Client: A tryptophan sits in a helix near the start of my target, a BON domain of the Escherichia coli outer membrane lipoprotein DolP. How does my nanobody meet it?

Target: NDTWITTKVRSQLLTSDLVKSSNVKVTTENGEVFLMGLVTEREAKAAADIASRVSGVKRVTTAFTFIK

Starting nanobody: QVQLVESGGGLVQAGGSLRLSCAASGLTSRILAMAWFRRAPGKEREFVAAIILKGGIIYYADSVKGRFTISRDHAKNTVSLQMNSLRPEDTAVYYCAAFAAIAIGPDGGLEVEDYWGQGTRVTVSA

A model of the two together, with the target as the first chain:
């Protein structure tokens, strides 16, 4: 279920010290997770890694704008 | 490492109310989110509601918005589902789910797992 996948991804982002979850927008469609926002390159990698580990996720697509 | 026990199911007339509870035990400090699902006879399990424990972010299925309320009791490590204005189509076995961290992996990332209860039956008569 896409809503449960979004819930799990967001809960893990909120727990992570590696990325500020308020800067990351999460949507899920048919098991594909989309991540967006204004983040550092390091934060973008961390968010994608987190999303990829969630059960039910088929694919992670990122559309971040990097900040320095 | 996490055990979930649902309670509060039963028989109720349409328009009535029921309150389900899900008691979590074991390594409950590692739970990140909890949810309710339901399975009607002959149908696939469907999402009902979820709560992210840190920050209290809540999601509902469209079919239950305005009628069902998910809530957390911090003192008892329980999550509840208040079901109002019940309809015959709400008849199902209701399952509690939890998303929890089970380990720290070799790269320092969290290893996570879904846990499920055995379910509690809700019957709404016309």
């Amino acid at each position: 279920n896409d809503t449960w996948i979004t819930t799990k991804v967001r809960s893990q982002l909120l727990t992570s010290d590696l990325v500020k979850s308020s800067n990351v927008k999460v949507t899920t469609e048919n098991g594909e997770v989309f991540l967006m926002g204004l983040v550092t390159e390091r934060e973008a990698k961390a968010a994608a890694d987190i999303a990829s580990r969630v059960s039910g996720v088929k694919r992670v697509t990122t559309a971040f704008t990097f900040i320095k | 490492q996490v055990q979930l026990v649902e309670s509060g199911g039963g028989l109720v007339q349409a328009g009535g109310s029921l309150r389900l509870s899900c008691a979590a035990s074991g390594l409950t400090s590692r739970i990140l989110a909890m949810a309710w699902f339901r399975r009607a006879p002959g149908k696939e399990r469907e999402f009902v509601a979820a709560i992210i424990l840190k920050g209290g972010i809540i999601y509902y299925a469209d079919s239950v918005k305005g009628r069902f309320t998910i809530s957390r009791d911090h003192a008892k490590n329980t999550v509840s589902l208040q079901m109002n204005s019940l309809r015959p189509e709400d008849t199902a076995v209701y399952y509690c789910a939890a998303f929890a961290a089970i380990a720290i992996g070799p790269d320092g990332g969290l290893e996570v797992e879904d846990y499920w209860g055995q379910g509690t039956r809700v019957t709404v008569s016309a």

Consultant: Numbering each chain sequentially, without an antibody scheme, that is target Trp4. Binder Ala33, Ala35, Phe37, Ala50 and Phe99 surround it, and Asp114 hydrogen-bonds to it. All structures and outcomes here are computed, and none is measured.

Client: What about tyrosine in place of Ile52, the CDR2 residue resting against target Thr7, Arg10, Ser11 and Leu14?

Consultant: Predicted affinity falls sharply, and no reliable binding pose emerges. The ring is probably too bulky here. The starting design remains the reference, our best so far.

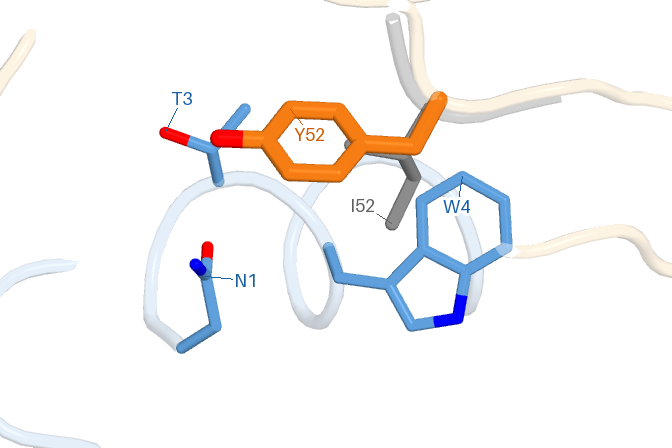
Tyrosine (orange) in place of Ile52 (gray, overlaid on the new pose), with target Asn1, Thr3 and Trp4 in blue. These views use one predicted model apiece and draw its polar contacts as dashes; only those that persist from model to model count as bonds in the text.

Client: And histidine in place of Phe99, in CDR3, which touches target Trp4 and Lys8?

Consultant: It is predicted to be slightly helpful, and this candidate becomes the reference. Histidine keeps those contacts and hydrogen-bonds to target Gln12, perhaps just outweighing the loss of binder Asp114's bond to Trp4.

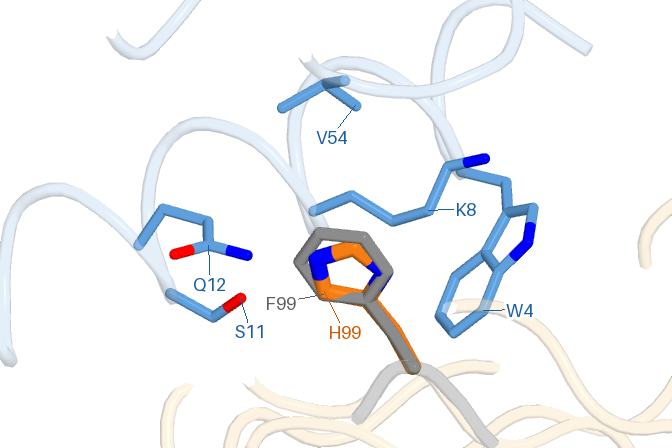
Histidine in place of Phe99, with target Trp4, Lys8 and Gln12.

Client: Binder Lys54 hydrogen-bonds to the backbone of target Leu14. What does arginine in its place do?

Consultant: Predicted affinity holds level, so lysine stays. Arginine makes the same bond and leans on Leu14, while binder Leu32 loses its contacts. Either long side chain seems to serve.

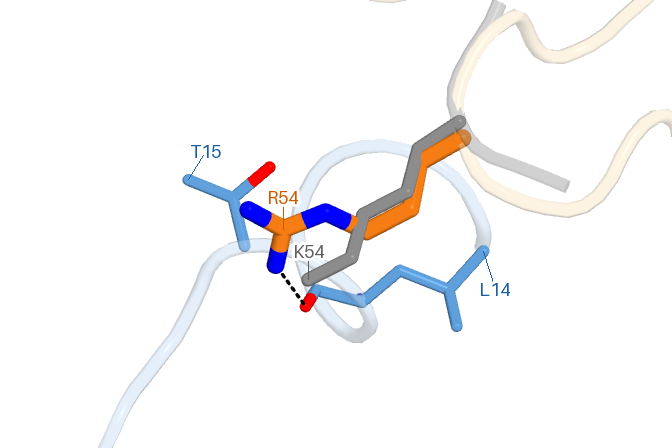
Arginine in place of Lys54, with target Leu14 and Thr15.

Client: What of tyrosine in place of Gly109, a CDR3 residue with no lasting target contact?

Consultant: It is predicted to stabilize the complex and joins the reference. Tyrosine lies against target Leu18, Asp49, Ile50 and Arg53 and hydrogen-bonds to Asp49. The ring probably covers a hydrophobic patch while the hydroxyl suits its polar edge.

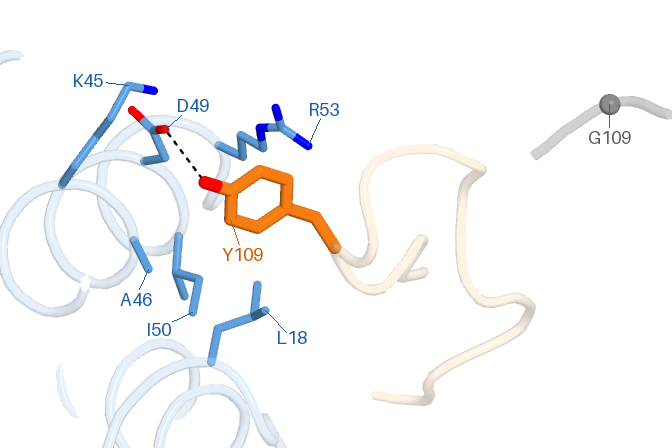
Tyrosine in place of Gly109, old binder overlaid, with target Leu18, Asp49, Ile50 and Arg53.

Client: In CDR2, Tyr59 touches target Thr3, Thr6 and Thr7 and hydrogen-bonds to Arg10. Suppose leucine takes its place?

Consultant: The substitution is predicted to be harmless but no better, and is not kept. Leucine holds only Thr3 and Thr7, suggesting the Arg10 bond is dispensable.

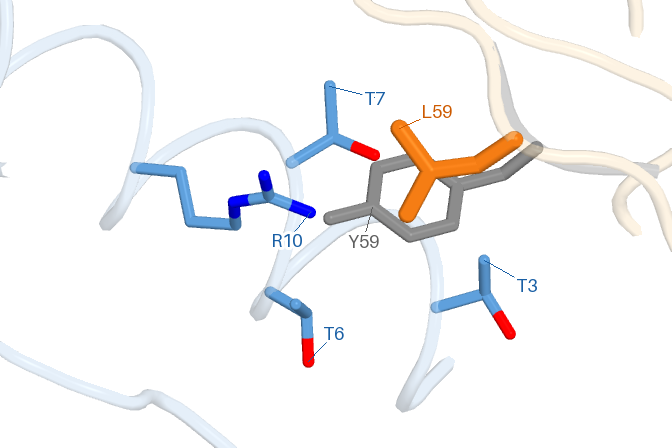
Leucine in place of Tyr59, with target Thr3, Thr6, Thr7 and Arg10.

Client: How about leucine in place of His99, which meets target Trp4 and Lys8 and bonds to Gln12?

Consultant: Predicted affinity falls, so histidine stays. Leucine still reaches Trp4 and Lys8 but, like phenylalanine, cannot hydrogen-bond to Gln12, which may explain why both trail histidine.

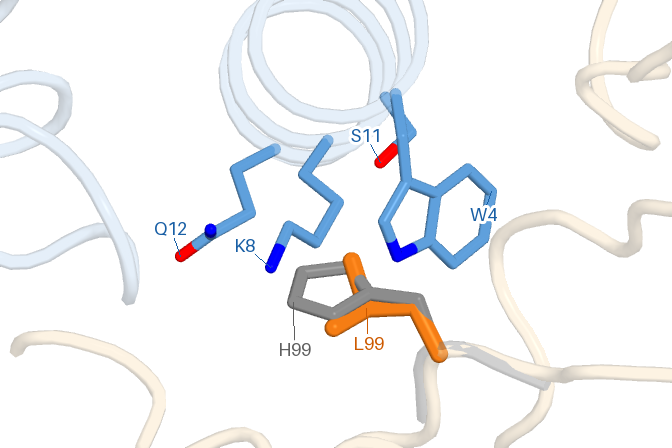
Leucine in place of His99, with target Trp4, Lys8 and Gln12.

Client: And leucine in place of Ala50, in CDR2 beside target Trp4 and Thr7?

Consultant: That is predicted to destabilize the complex and is dropped. Leucine keeps Thr7 but loses Trp4, and binder Ile52 slips off target Arg10 and Leu14. Its bulk may push the surfaces apart.

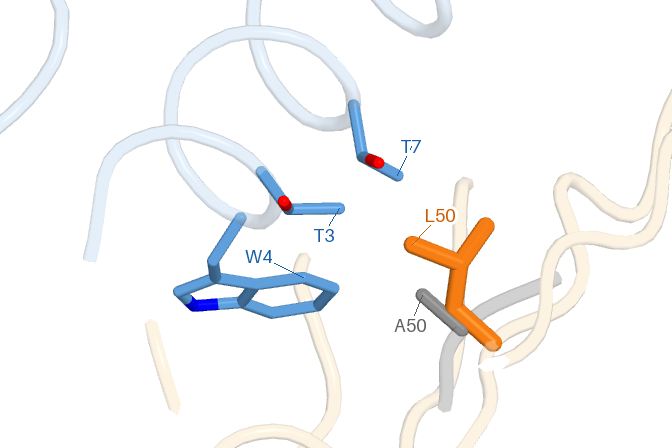
Leucine in place of Ala50, with target Thr3, Trp4 and Thr7.

Client: In CDR1, Ala33 also touches target Trp4. What happens with valine in its place?

Consultant: Predicted affinity is essentially unchanged, and alanine remains. Valine reaches both Trp4 and target Thr7, but binder Ala50 loses those same contacts, apparently an even trade.

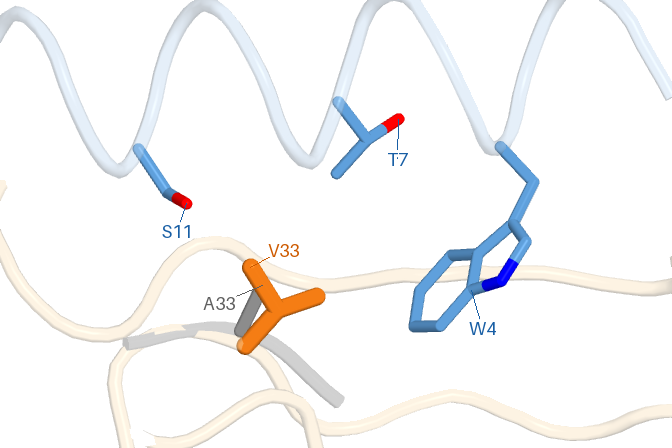
Valine in place of Ala33, with target Trp4, Thr7 and Ser11.

Client: What about tyrosine in place of Ile57, which rests on target Arg10 from CDR2?

Consultant: It is predicted to be neutral, leaving the reference as it is. The ring touches target Leu14 instead, plausibly a contact of similar worth.

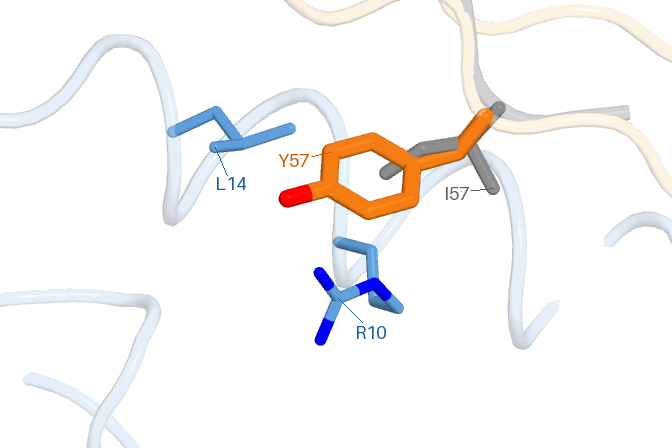
Tyrosine in place of Ile57, with target Arg10 and Leu14.

Client: And glutamine in place of Ile52, amid target Thr7, Arg10, Ser11 and Leu14?

Consultant: It is predicted to be very harmful, so isoleucine stays. Glutamine retains only Arg10, and binder Lys54 loses its bond to Leu14. Together with the tyrosine result, this suggests a need for a compact hydrophobic side chain.

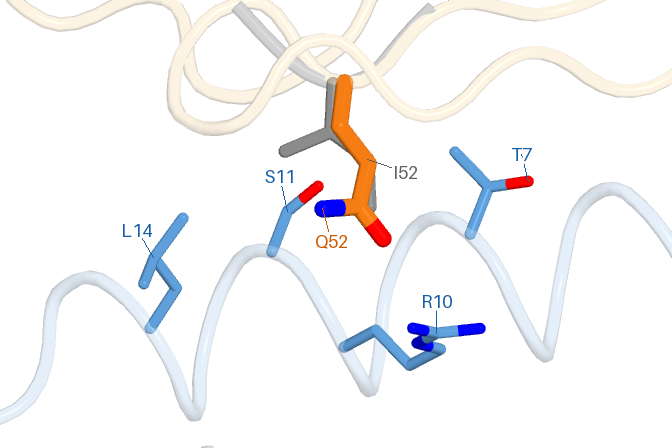
Glutamine in place of Ile52, with target Thr7, Arg10, Ser11 and Leu14.

Client: In CDR3, Val112 lies against target Gln12. How does leucine fare in its place?

Consultant: Predicted affinity probably falls, and the candidate is set aside. Leucine still touches Gln12, but binder Leu32 and Leu110 lose target Thr15, so the extra length may disturb nearby packing.

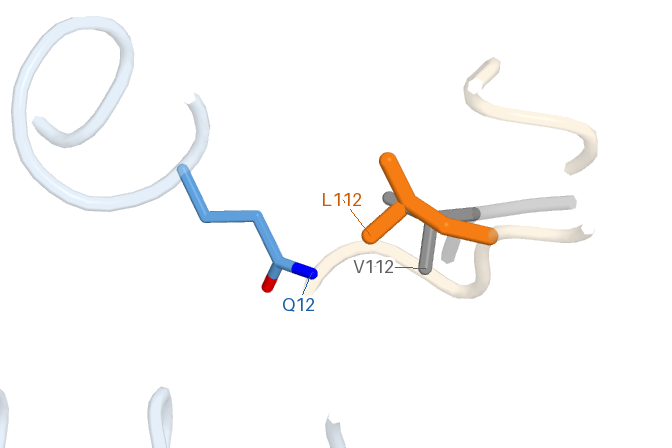
Leucine in place of Val112, with target Gln12.

Client: And threonine in place of Val112, at that same contact with target Gln12?

Consultant: Predicted affinity rises, making this the reference. Threonine keeps the contact and adds a hydrogen bond to Gln12, although binder Leu32 loosens. A hydroxyl on a valine-sized side chain likely suits the target's amide.

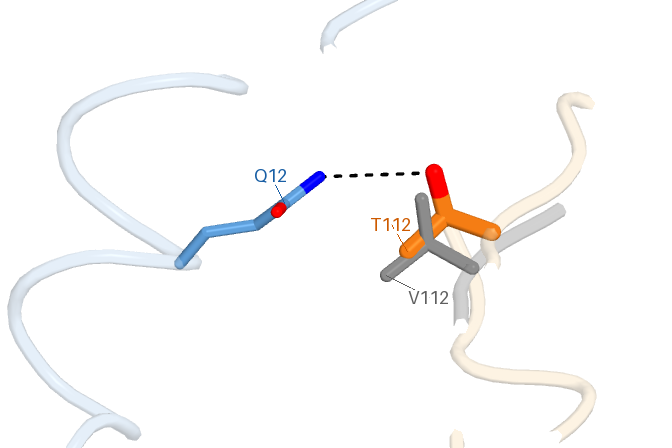
Threonine in place of Val112, with target Gln12.

Client: What of phenylalanine in place of Met34, a CDR1 residue that only grazes target Trp4?

Consultant: It is predicted to make little difference and is not adopted. Binder Leu32 regains its contacts, but the ring itself hardly meets Trp4, so it probably contributes little to the interface.

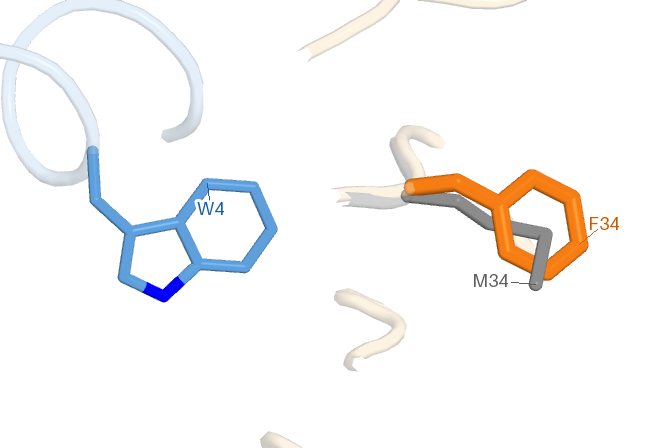
Phenylalanine in place of Met34, with target Trp4.

Client: How about asparagine in place of Leu32, in CDR1, now just brushing target Ser11, Gln12 and Thr15?

Consultant: It is predicted to destabilize the complex greatly, so leucine stays. Asparagine skims Ser11 and Thr15, while binder Tyr59 loses its bond to target Arg10 and binder Leu110 leaves Thr15. These modest shifts do not explain so large a fall.

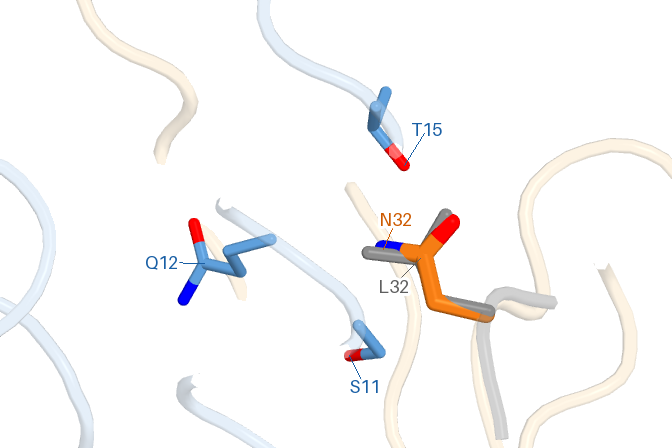
Asparagine in place of Leu32, with target Ser11, Gln12 and Thr15.

Client: In CDR3, Asp114 hydrogen-bonds to target Trp4 and forms a salt bridge with Lys8. Suppose glutamate takes its place?

Consultant: The substitution is predicted to be harmful and is dropped. Glutamate keeps both interactions and adds a bond to target Ser55, but packs less against Lys8, and binder Thr112 loses its bond to target Gln12. The longer chain may shift the loop.

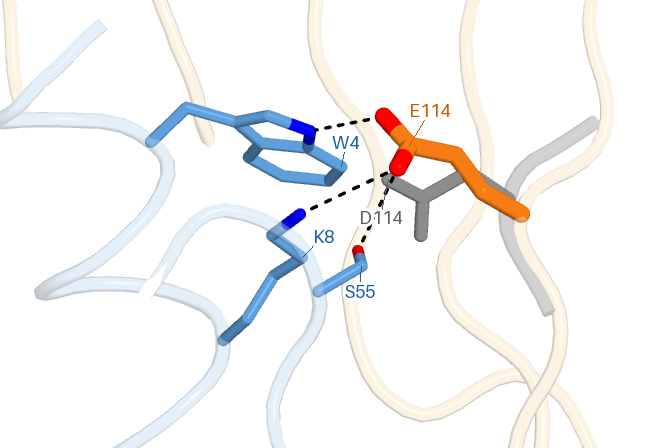
Glutamate in place of Asp114, with target Trp4, Lys8 and Ser55.

Client: What about glycine back in place of Tyr109, which covers target Leu18, Asp49, Ile50 and Arg53?

Consultant: Predicted affinity falls, and tyrosine is retained. Glycine scarcely reaches Arg53, and binder Asp107 now lies near target Asp49. Lost packing and repulsion between these acids probably both contribute.

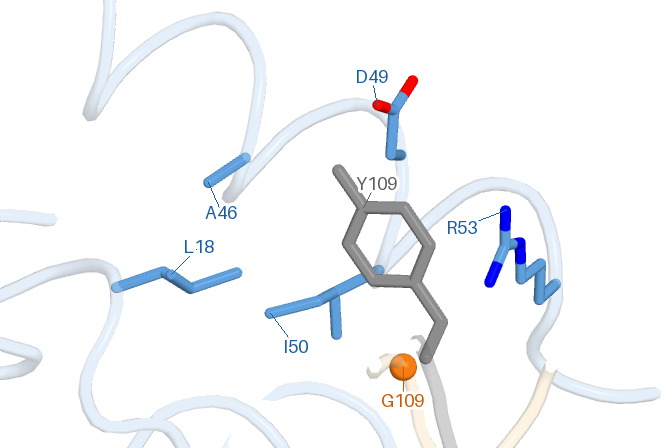
Glycine in place of Tyr109, with target Leu18, Asp49, Ile50 and Arg53.

Client: And glutamine in place of Tyr59, which now touches target Thr3 and Thr7 and bonds to Arg10?

Consultant: Predicted affinity barely moves, and the reference stands. Glutamine keeps only Thr3. As with leucine, the position appears tolerant.

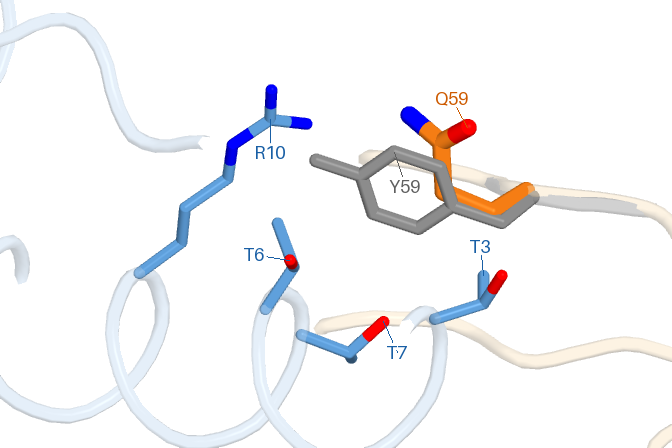
Glutamine in place of Tyr59, with target Thr3, Thr6, Thr7 and Arg10.

Client: Which candidate is best overall?

Consultant: The one with histidine in place of Phe99, tyrosine in place of Gly109 and threonine in place of Val112. Its predicted affinity is far above the starting design's, and its interface is modelled with confidence.

Final nanobody: QVQLVESGGGLVQAGGSLRLSCAASGLTSRILAMAWFRRAPGKEREFVAAIILKGGIIYYADSVKGRFTISRDHAKNTVSLQMNSLRPEDTAVYYCAAHAAIAIGPDGYLETEDYWGQGTRVTVSA

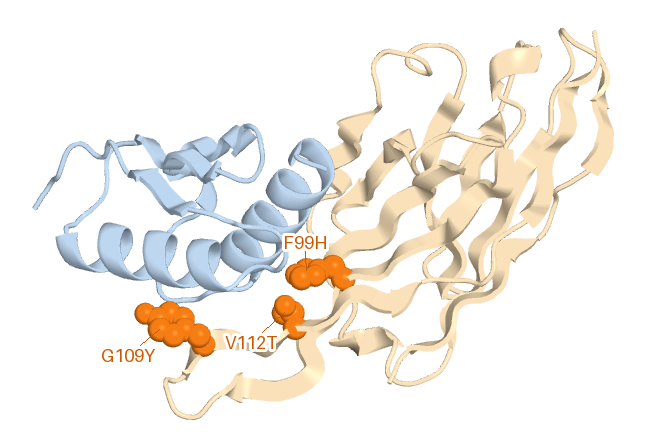
The final complex, target pale blue and binder pale orange, with the substituted side chains as orange spheres.

Client: So what does this target want from a binder?

Consultant: Around target Trp4, the predictions favor small side chains at binder positions 33 and 50, with aspartate at 114 bonding to the tryptophan and pairing with target Lys8. They favor isoleucine at binder position 52 against the helix, polar partners for target Gln12 in binder His99 and Thr112, and binder Tyr109 over the target's Leu18 and Ile50 patch. Binder Leu32 is worth keeping despite its light contact.

In the binder, they disfavor a large ring or polar side chain at 52, asparagine at 32, leucine at 50 or 99, glycine at 109, and extra length at 114 and probably 112. Positions 34, 54, 57 and 59 accept the substitutions tried, with no predicted gain.